Scientist: The target is ribosome-associated translation inhibitor RaiA from a Chlorobiota bacterium, possibly a single domain of it: MKFTITARHFKAWLELQDTLELKAIQFSKAHPHVTSTEVVLSEEHNKEVEFIVHVNHHVLNSKDSGHDFDKAIHAATDKMMAQLRKLREKQSDYRRM

The starting nanobody, numbered sequentially along the chain, is: QVQLQESGGGLVQPGGSLRLSCAASGSNTIIDEMGWYRQAPGKQREQVATITIGGRTDYADSVKGRFTISRDNAKNTVYLQMNSLKPEDTAVYYCNAQRDGPNGDLVYSWGQGTQVTVSS

Backbone model:
């Protein structure tokens, strides 16, 4: 699984990158065919986190912001996990038909 | 997107040597800095060694004189020669690549890691 972090106009500190990697691992565990996770970070106004996850031929996106990156990460992660679980359920039901 | 693939980890006795390799693929992007980081169980990830495209290196104090980083810019590959290994070097070793993106963004890529175990 490919993992890339883009920090817009700032240097992402190591602990932030570690936290984001743990979320990428969580996404890979939620769906067996996750091929890449890209994270885009911004702090121009609020702390903003966008996850872009490739699952086979699907591209899933979640984005959220908050006063700090921890809150933005938590919210964007919840959105991505919901999408991954829903996609996995649809694919599982289709194959059983 | 840059994909990083580590290799060369394994089990080795104290005093032994290992050579880690990390190849970057997936685009013809210039990579400004490549390096190795490690994480032992229960500890935070730490820098081990880094090397810029111009050849400037930086080493953690704990590995100076024992580890040597080098890179092959034509292959976008970084190497870590690890000599005189100690049990304290036991960790998962991660490859990292840093580059400029368009519009002045900073882009970080990480490998999945390779286990190095130093024990009798």
């Amino acid at each position: 699984m490919k993992f890339t972090i883009t920090a817009r106009h700032f240097k992402a500190w190591l602990e932030l990158q570690d936290t984001l990697e743990l979320k990428a691992i969580q996404f890979s565990k939620a769906h067996p065919h996750v091929t890449s996770t890209e994270v885009v970070l911004s702090e121009e106004h609020n702390k903003e986190v966008e996850f872009i996850v490739h699952v086979n031929h699907h591209v899933l996106n979640s984005k959220d912001s908050g006063h700090d990156f921890d809150k933005a990460i938590h919210a964007a992660t919840d959105k991505m996990m919901a999408q991954l679980r829903k996609l996995r359920e649809k694919q599982s039901d289709y194959r059983r038909m | 997107q840059v994909q990083l693939q580590e290799s060369g980890g394994g089990l080795v006795q104290p005093g032994g040597s290992l050579r880690l390799s990390c190849a970057a693929s997936g685009s013809n992007t210039i990579i400004d800095e490549m390096g190795w980081y490690r994480q032992a169980p229960g500890k935070q990830r730490e820098q081990v060694a880094t090397i810029t495209i111009g050849g400037r290196t930086d080493y953690a104090d704990s590995v100076k004189g024992r580890f040597t980083i080098s890179r092959d810019n034509a292959k976008n590959t970084v190497y870590l020669q690890m000599n005189s290994l100690k049990p304290e070097d036991t960790a998962v070793y991660y490859c990292n690549a840093q580059r400029d993106g368009p519009n002045g963004d900073l882009v970080y890529s990480w490998g999945q890691g390779t286990q190095v175990t130093v024990s009798s």

Colleague: All the structures and binding effects here come from computation rather than experiment.

Scientist: What does G104M do, in the binder's CDR3 loop?

Colleague: It leaves predicted binding about the same. Glycine only grazes the target's His9, and methionine does likewise, so the long side chain finds nothing new to hold. The working design, meaning the best so far, remains the starting nanobody.

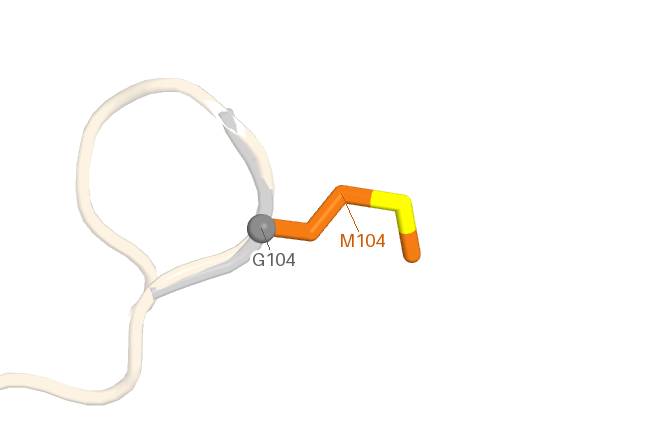
Close-up of G104M with no target residue near enough to draw; in close-ups, old side chains are gray, new ones orange and target residues blue. Throughout, dashed lines are the polar contacts of just the one model drawn; the description keeps to bonds found in a majority of the models.

Scientist: How about N96L/N103F/Y108F, all in CDR3?

Colleague: That variant is a far poorer predicted binder, with no reliable placement on the target. In the working design, Asn96 and Asn103 just brush the target's Gln17 and His9, respectively. Tyr108 does much more: it pairs backbone to backbone with the target's Ile5, lies against Ile5, Ala12 and Gln17, and hydrogen-bonds to the Ala12 backbone. Phenylalanine lacks the hydroxyl for that last bond, but with three simultaneous substitutions, the cause is uncertain.

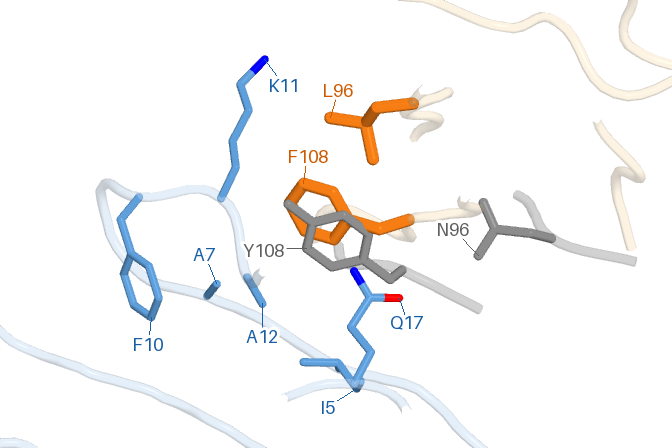
Close-up of Y108F and N96L with target residues including Ile5, Ala12 and Gln17.

Scientist: And S109A, just along the loop?

Colleague: Predicted binding is essentially unchanged. Serine and alanine both make only light contact with the target's Phe3 and Thr4, so the serine hydroxyl seems dispensable. Ser109 stays.

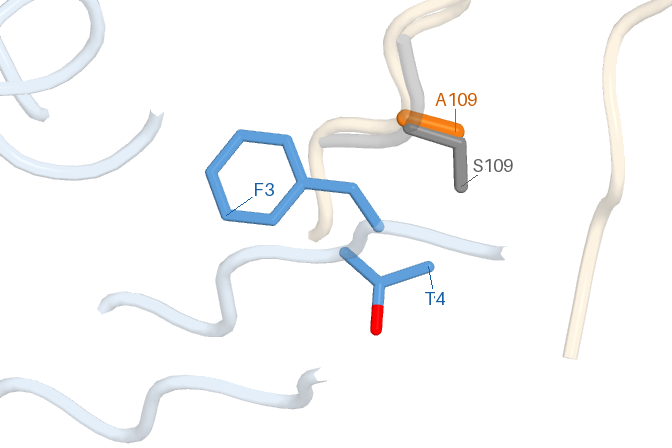
Close-up of S109A with the target's Phe3 and Thr4.

Scientist: What happens with R56D, in CDR2?

Colleague: It gives a better predicted binder and becomes the working design. The substitution turns a positive charge negative, but neither residue touches the target consistently, so the contacts don't explain the gain.

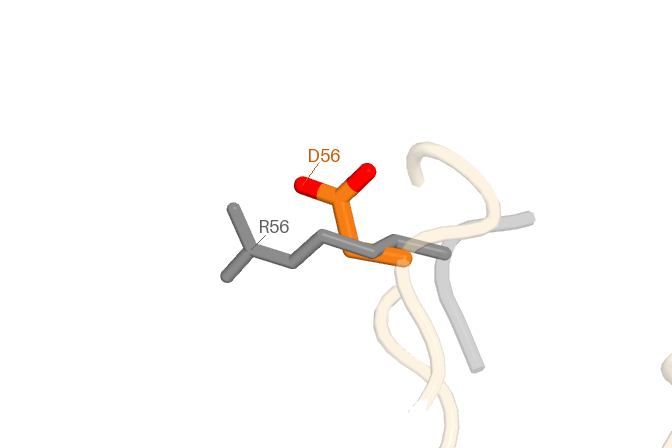
Close-up of R56D, with no target residue near enough to draw.

Scientist: With Asp56 in place, what does N96V/L106E/S109L do in CDR3?

Colleague: The result is a much poorer predicted binder. Val96 loses asparagine's faint contact with the target's Gln17, while Leu109 presses against the target's Thr4, which serine only skims. Glu106, like leucine, keeps a backbone hydrogen bond with the target's Ala7 and rests against Lys11, but it forms no salt bridge with that lysine. Trading a hydrophobic side chain for an unpaired charge could be costly, though no single substitution can be blamed.

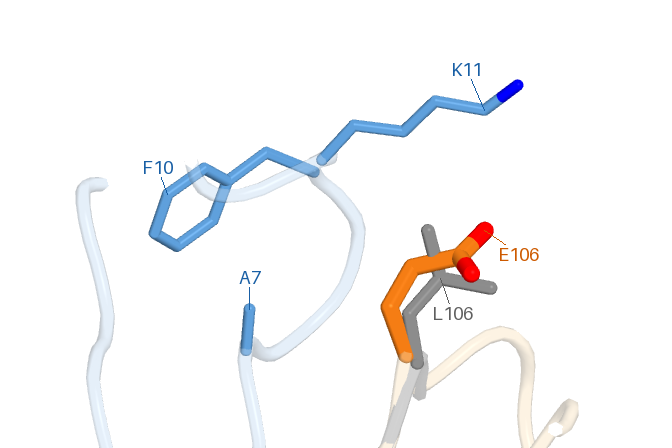
Close-up of L106E with the target's Ala7, Phe10 and Lys11.

Scientist: Back at position 104, what about G104S?

Colleague: It makes no real difference to predicted binding. Serine offers a small polar group, yet its contact with the target's His9 is as marginal as glycine's.

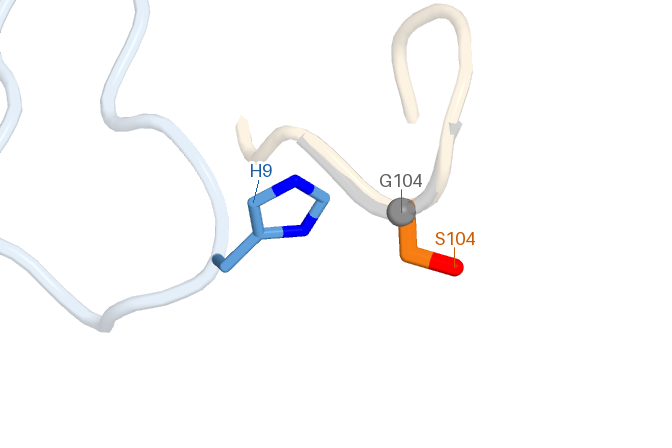
Close-up of G104S with the target's His9.

Scientist: And G104A?

Colleague: Again the prediction holds level, with the same glancing contact with the target's His9. Methionine, serine and alanine are all tolerated, which suggests that the loop doesn't depend on glycine's flexibility here. The working design keeps Gly104.

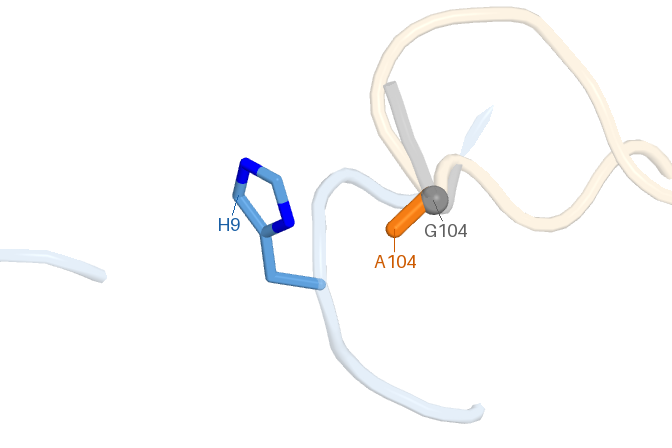
Close-up of G104A with the target's His9.

Scientist: How does N96S/D105S/Y108N fare?

Colleague: It is a far poorer predicted binder, and its position on the target becomes uncertain. It replaces Asp105, which lies against the target's Thr6 and Arg8, and Asn96, at the fringe of the target's Gln17. It also swaps the Tyr108 ring for a short amide. Smaller side chains plausibly leave too little surface to seat the loop, but their effects can't be separated.

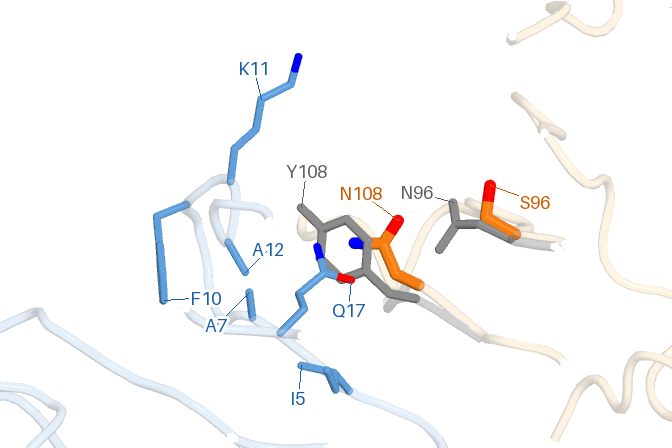
Close-up of Y108N and N96S, laid onto the earlier design's pose, with target residues including Ile5, Ala12 and Gln17.

Scientist: What about D105L alone?

Colleague: That makes a poorer predicted binder. Leucine sits against the target's Thr6 and Arg8 just as aspartate does, so the contacts look alike. The likely difference is chemical: a carboxylate suits a hydroxyl and a positive charge as neighbors better than a hydrocarbon does. Asp105 stays.

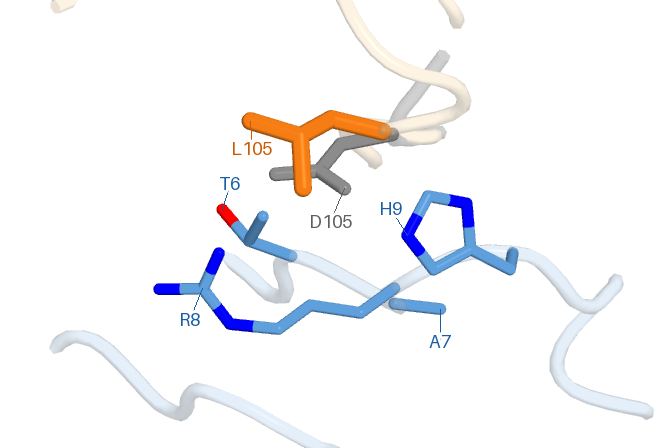
Close-up of D105L with the target's Thr6, Ala7, Arg8 and His9.

Scientist: What does R99E do, earlier in CDR3?

Colleague: Predicted binding hardly moves. Neither arginine nor glutamate has a lasting contact with the target. Unlike R56D, this charge reversal brings no gain, so simply making the binder more negative doesn't appear to be enough.

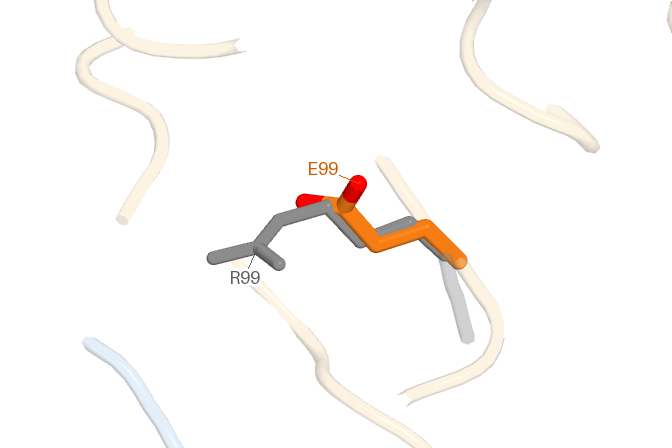
Close-up of R99E, with no target residue near enough to draw.

Scientist: And L106Y, also in CDR3?

Colleague: This variant is a better predicted binder. Tyrosine preserves leucine's backbone bond with the target's Ala7 and its contact with Lys11, and it also reaches the target's Phe10. A broad aromatic ring can lie along a lysine's carbon chain while meeting another ring, which probably accounts for the gain. The working design now carries R56D/L106Y.

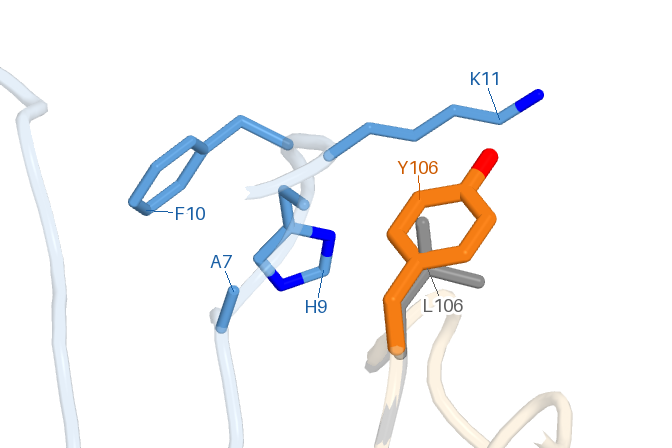
Close-up of L106Y with the target's Ala7, His9, Phe10 and Lys11.

Scientist: From there, how does D105Q/Y106F/Y108G turn out?

Colleague: It yields a much poorer predicted binder, with no dependable bound arrangement. Position 105 loses its charge beside the target's Arg8, position 106 loses its hydroxyl, and position 108 loses the whole side chain that meets the target's Ile5, Ala12 and Gln17. I suspect the glycine most, since it also loosens the backbone, but this variant doesn't isolate it.

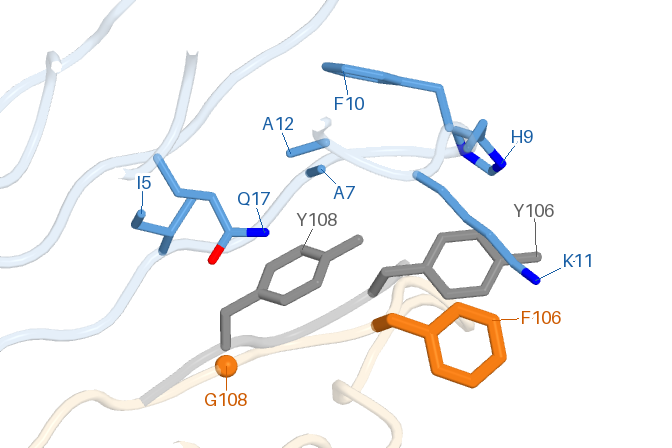
Close-up of Y108G and Y106F, laid onto the earlier design's pose, with target residues including Ile5, Phe10, Lys11 and Ala12.

Scientist: What does Y108Q do by itself?

Colleague: It is a poorer predicted binder. Glutamine retains the backbone pairing with the target's Ile5 and hydrogen-bonds to Gln17, and the binder's Ser109 gains a hydrogen bond to the target's Thr4. But tyrosine's close fit against Ile5, Ala12 and Gln17 is gone, as is its bond to the Ala12 backbone. The new polar contacts apparently can't replace a well-seated ring, so Tyr108 stays.

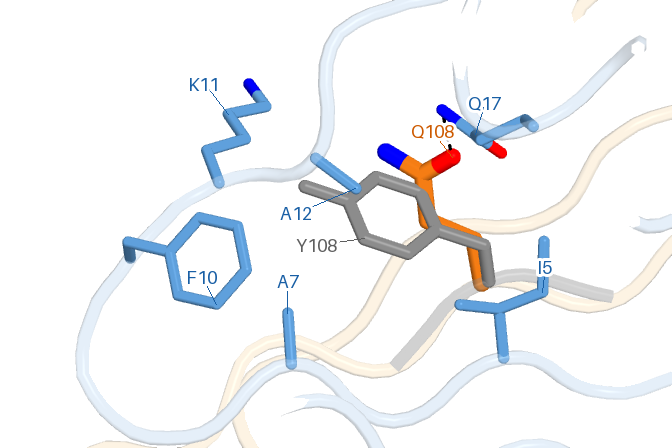
Close-up of Y108Q with target residues including Ile5, Ala12 and Gln17.

Scientist: How about T29V/G101L/V107I, spanning CDR1 and CDR3?

Colleague: Together they make a better predicted binder, and all three join the working design. Positions 29 and 101 have no persistent target contact before or after. At 107, valine's firm contact with the target's Thr6 gives way to isoleucine's lighter touch across Thr4, Ile5 and Thr6. Isoleucine's branched shape suits an extended strand, but so does valine's. The contacts offer no clear explanation, and the credit belongs to the set.

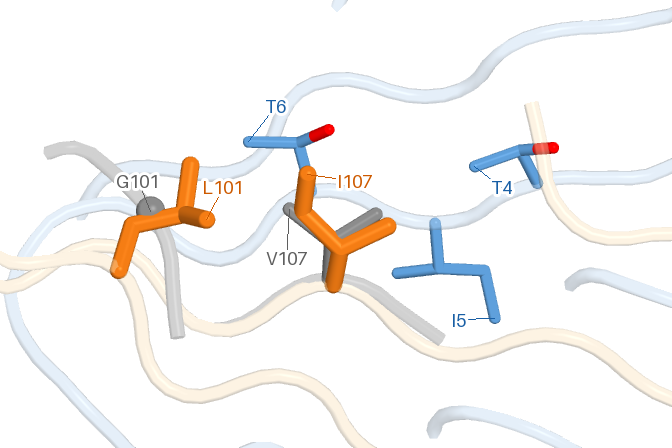
Close-up of V107I and G101L with the target's Thr4, Ile5 and Thr6.

Scientist: What comes of D56I/T57I/Q98R, in CDR2 and CDR3?

Colleague: Predicted binding stays roughly level, so the working design is unchanged. Positions 56 and 57 still make no regular contact with the target. Gln98 grazes the target's Lys11, and arginine puts a like charge near it. That should be unfavorable, but any penalty is either small or offset by the other substitutions. The result also cautions against treating Asp56's charge as essential.

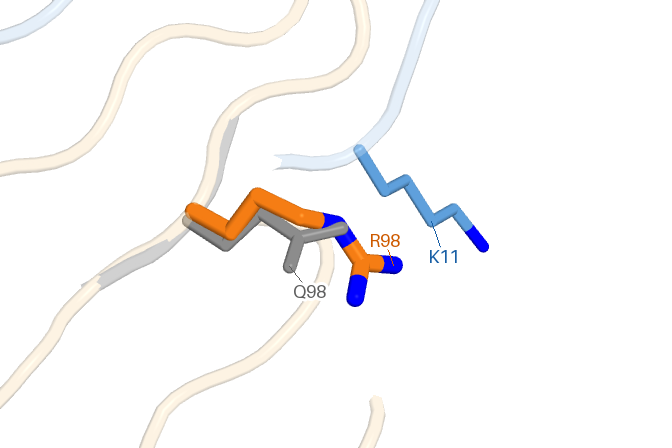
Close-up of Q98R with the target's Lys11.

Scientist: And D105E?

Colleague: It comes out about even in predicted binding. Glutamate keeps the contacts with the target's Thr6 and Arg8, and its longer reach adds a salt bridge with Arg8. Meanwhile, a backbone hydrogen bond between the binder's Asn103 and the target's His9 disappears, so gain and loss may cancel. Either acid seems to suit this position, and Asp105 remains.

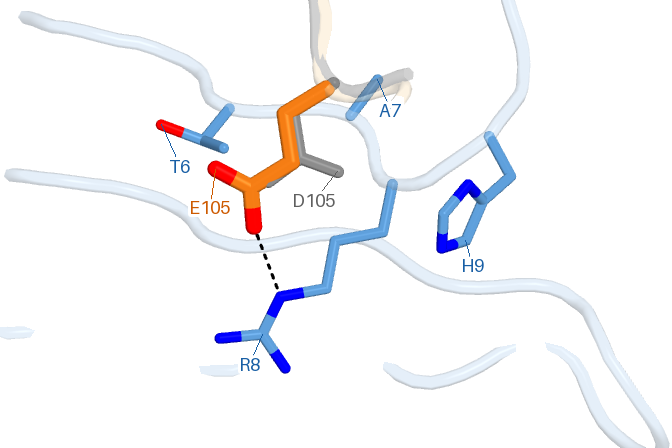
Close-up of D105E with the target's Thr6, Ala7, Arg8 and His9.

Scientist: What is the effect of Y106R?

Colleague: Arginine makes it a poorer predicted binder. The backbone bond with the target's Ala7 and the contact with Lys11 survive, but the contact with Phe10 is lost. That supports the idea that reaching Phe10 is tyrosine's advantage. A positive side chain is also an awkward neighbor for lysine.

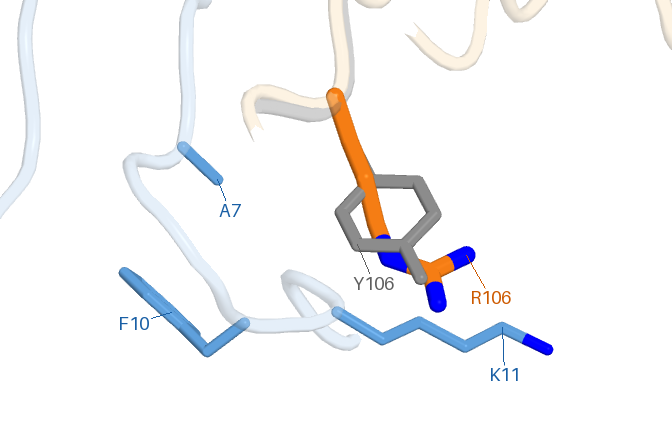
Close-up of Y106R with the target's Ala7, Phe10 and Lys11.

Scientist: And the combination Y106R/I107T/Y108F?

Colleague: It is a far poorer predicted binder. Arg106 again misses the target's Phe10 and brings its charge close to Lys11, while Thr107 settles against the target's Thr6. Phe108 keeps tyrosine's backbone pairing and ring contacts and adds contact with Lys11, but the hydrogen bond to the target's Ala12 backbone is lost. The binder's Gln1 also loses a hydrogen bond to the target's Thr4. The drop exceeds that of Y106R alone, so the other substitutions probably contribute. The missing hydroxyl at 108 is a plausible, unproven cause.

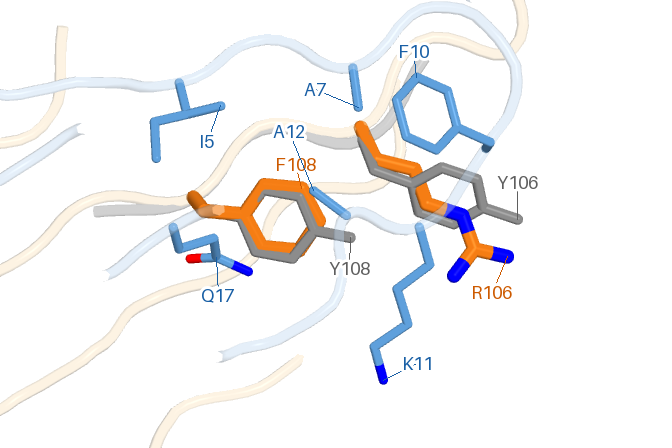
Close-up of Y108F and Y106R with target residues including Ile5, Phe10, Lys11 and Ala12.

Scientist: Which design is best overall?

Colleague: The one carrying T29V/R56D/G101L/L106Y/V107I. It is a far better predicted binder than the starting nanobody, and its interface is modelled with confidence. Its sequence is: QVQLQESGGGLVQPGGSLRLSCAASGSNVIIDEMGWYRQAPGKQREQVATITIGGDTDYADSVKGRFTISRDNAKNTVYLQMNSLKPEDTAVYYCNAQRDLPNGDYIYSWGQGTQVTVSS

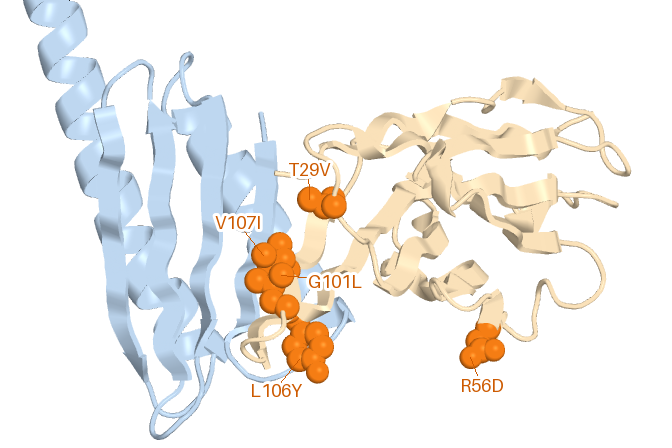
The whole final complex, with the target pale blue, the binder pale orange and side chains that differ from the start as orange spheres.

Scientist: So what does this target want from a binder?

Colleague: The predictions favor a CDR3 that runs alongside the target's first strand and into the following loop. The backbones of the binder's Tyr108, Tyr106 and Gly104 hydrogen-bond with those of the target's Ile5, Ala7 and His9, respectively. For side chains, they favor tyrosine at 108, with its ring against Ile5, Ala12 and Gln17, and an aromatic tyrosine at 106, spanning Phe10 and Lys11. Position 105, beside Arg8, does best with an acid, while 104 accepts varied side chains.

The binder's framework completes the modelled interface. Tyr37 and Trp110 cover the target's Leu14, and Trp110 also meets Phe3 and hydrogen-bonds to Gln17. Arg45 forms salt bridges with the target's Asp18 and Glu21, while Gln1 and Gln3 engage the target's Thr4 and Lys2. No variant changes these framework residues, so their importance is inferred from contacts alone.

The predictions disfavor leucine at 105, arginine at 106, and giving up the ring at 108. They also give reason to be wary of changing Asn96 or the Tyr108 hydroxyl, though that evidence comes only from combined substitutions.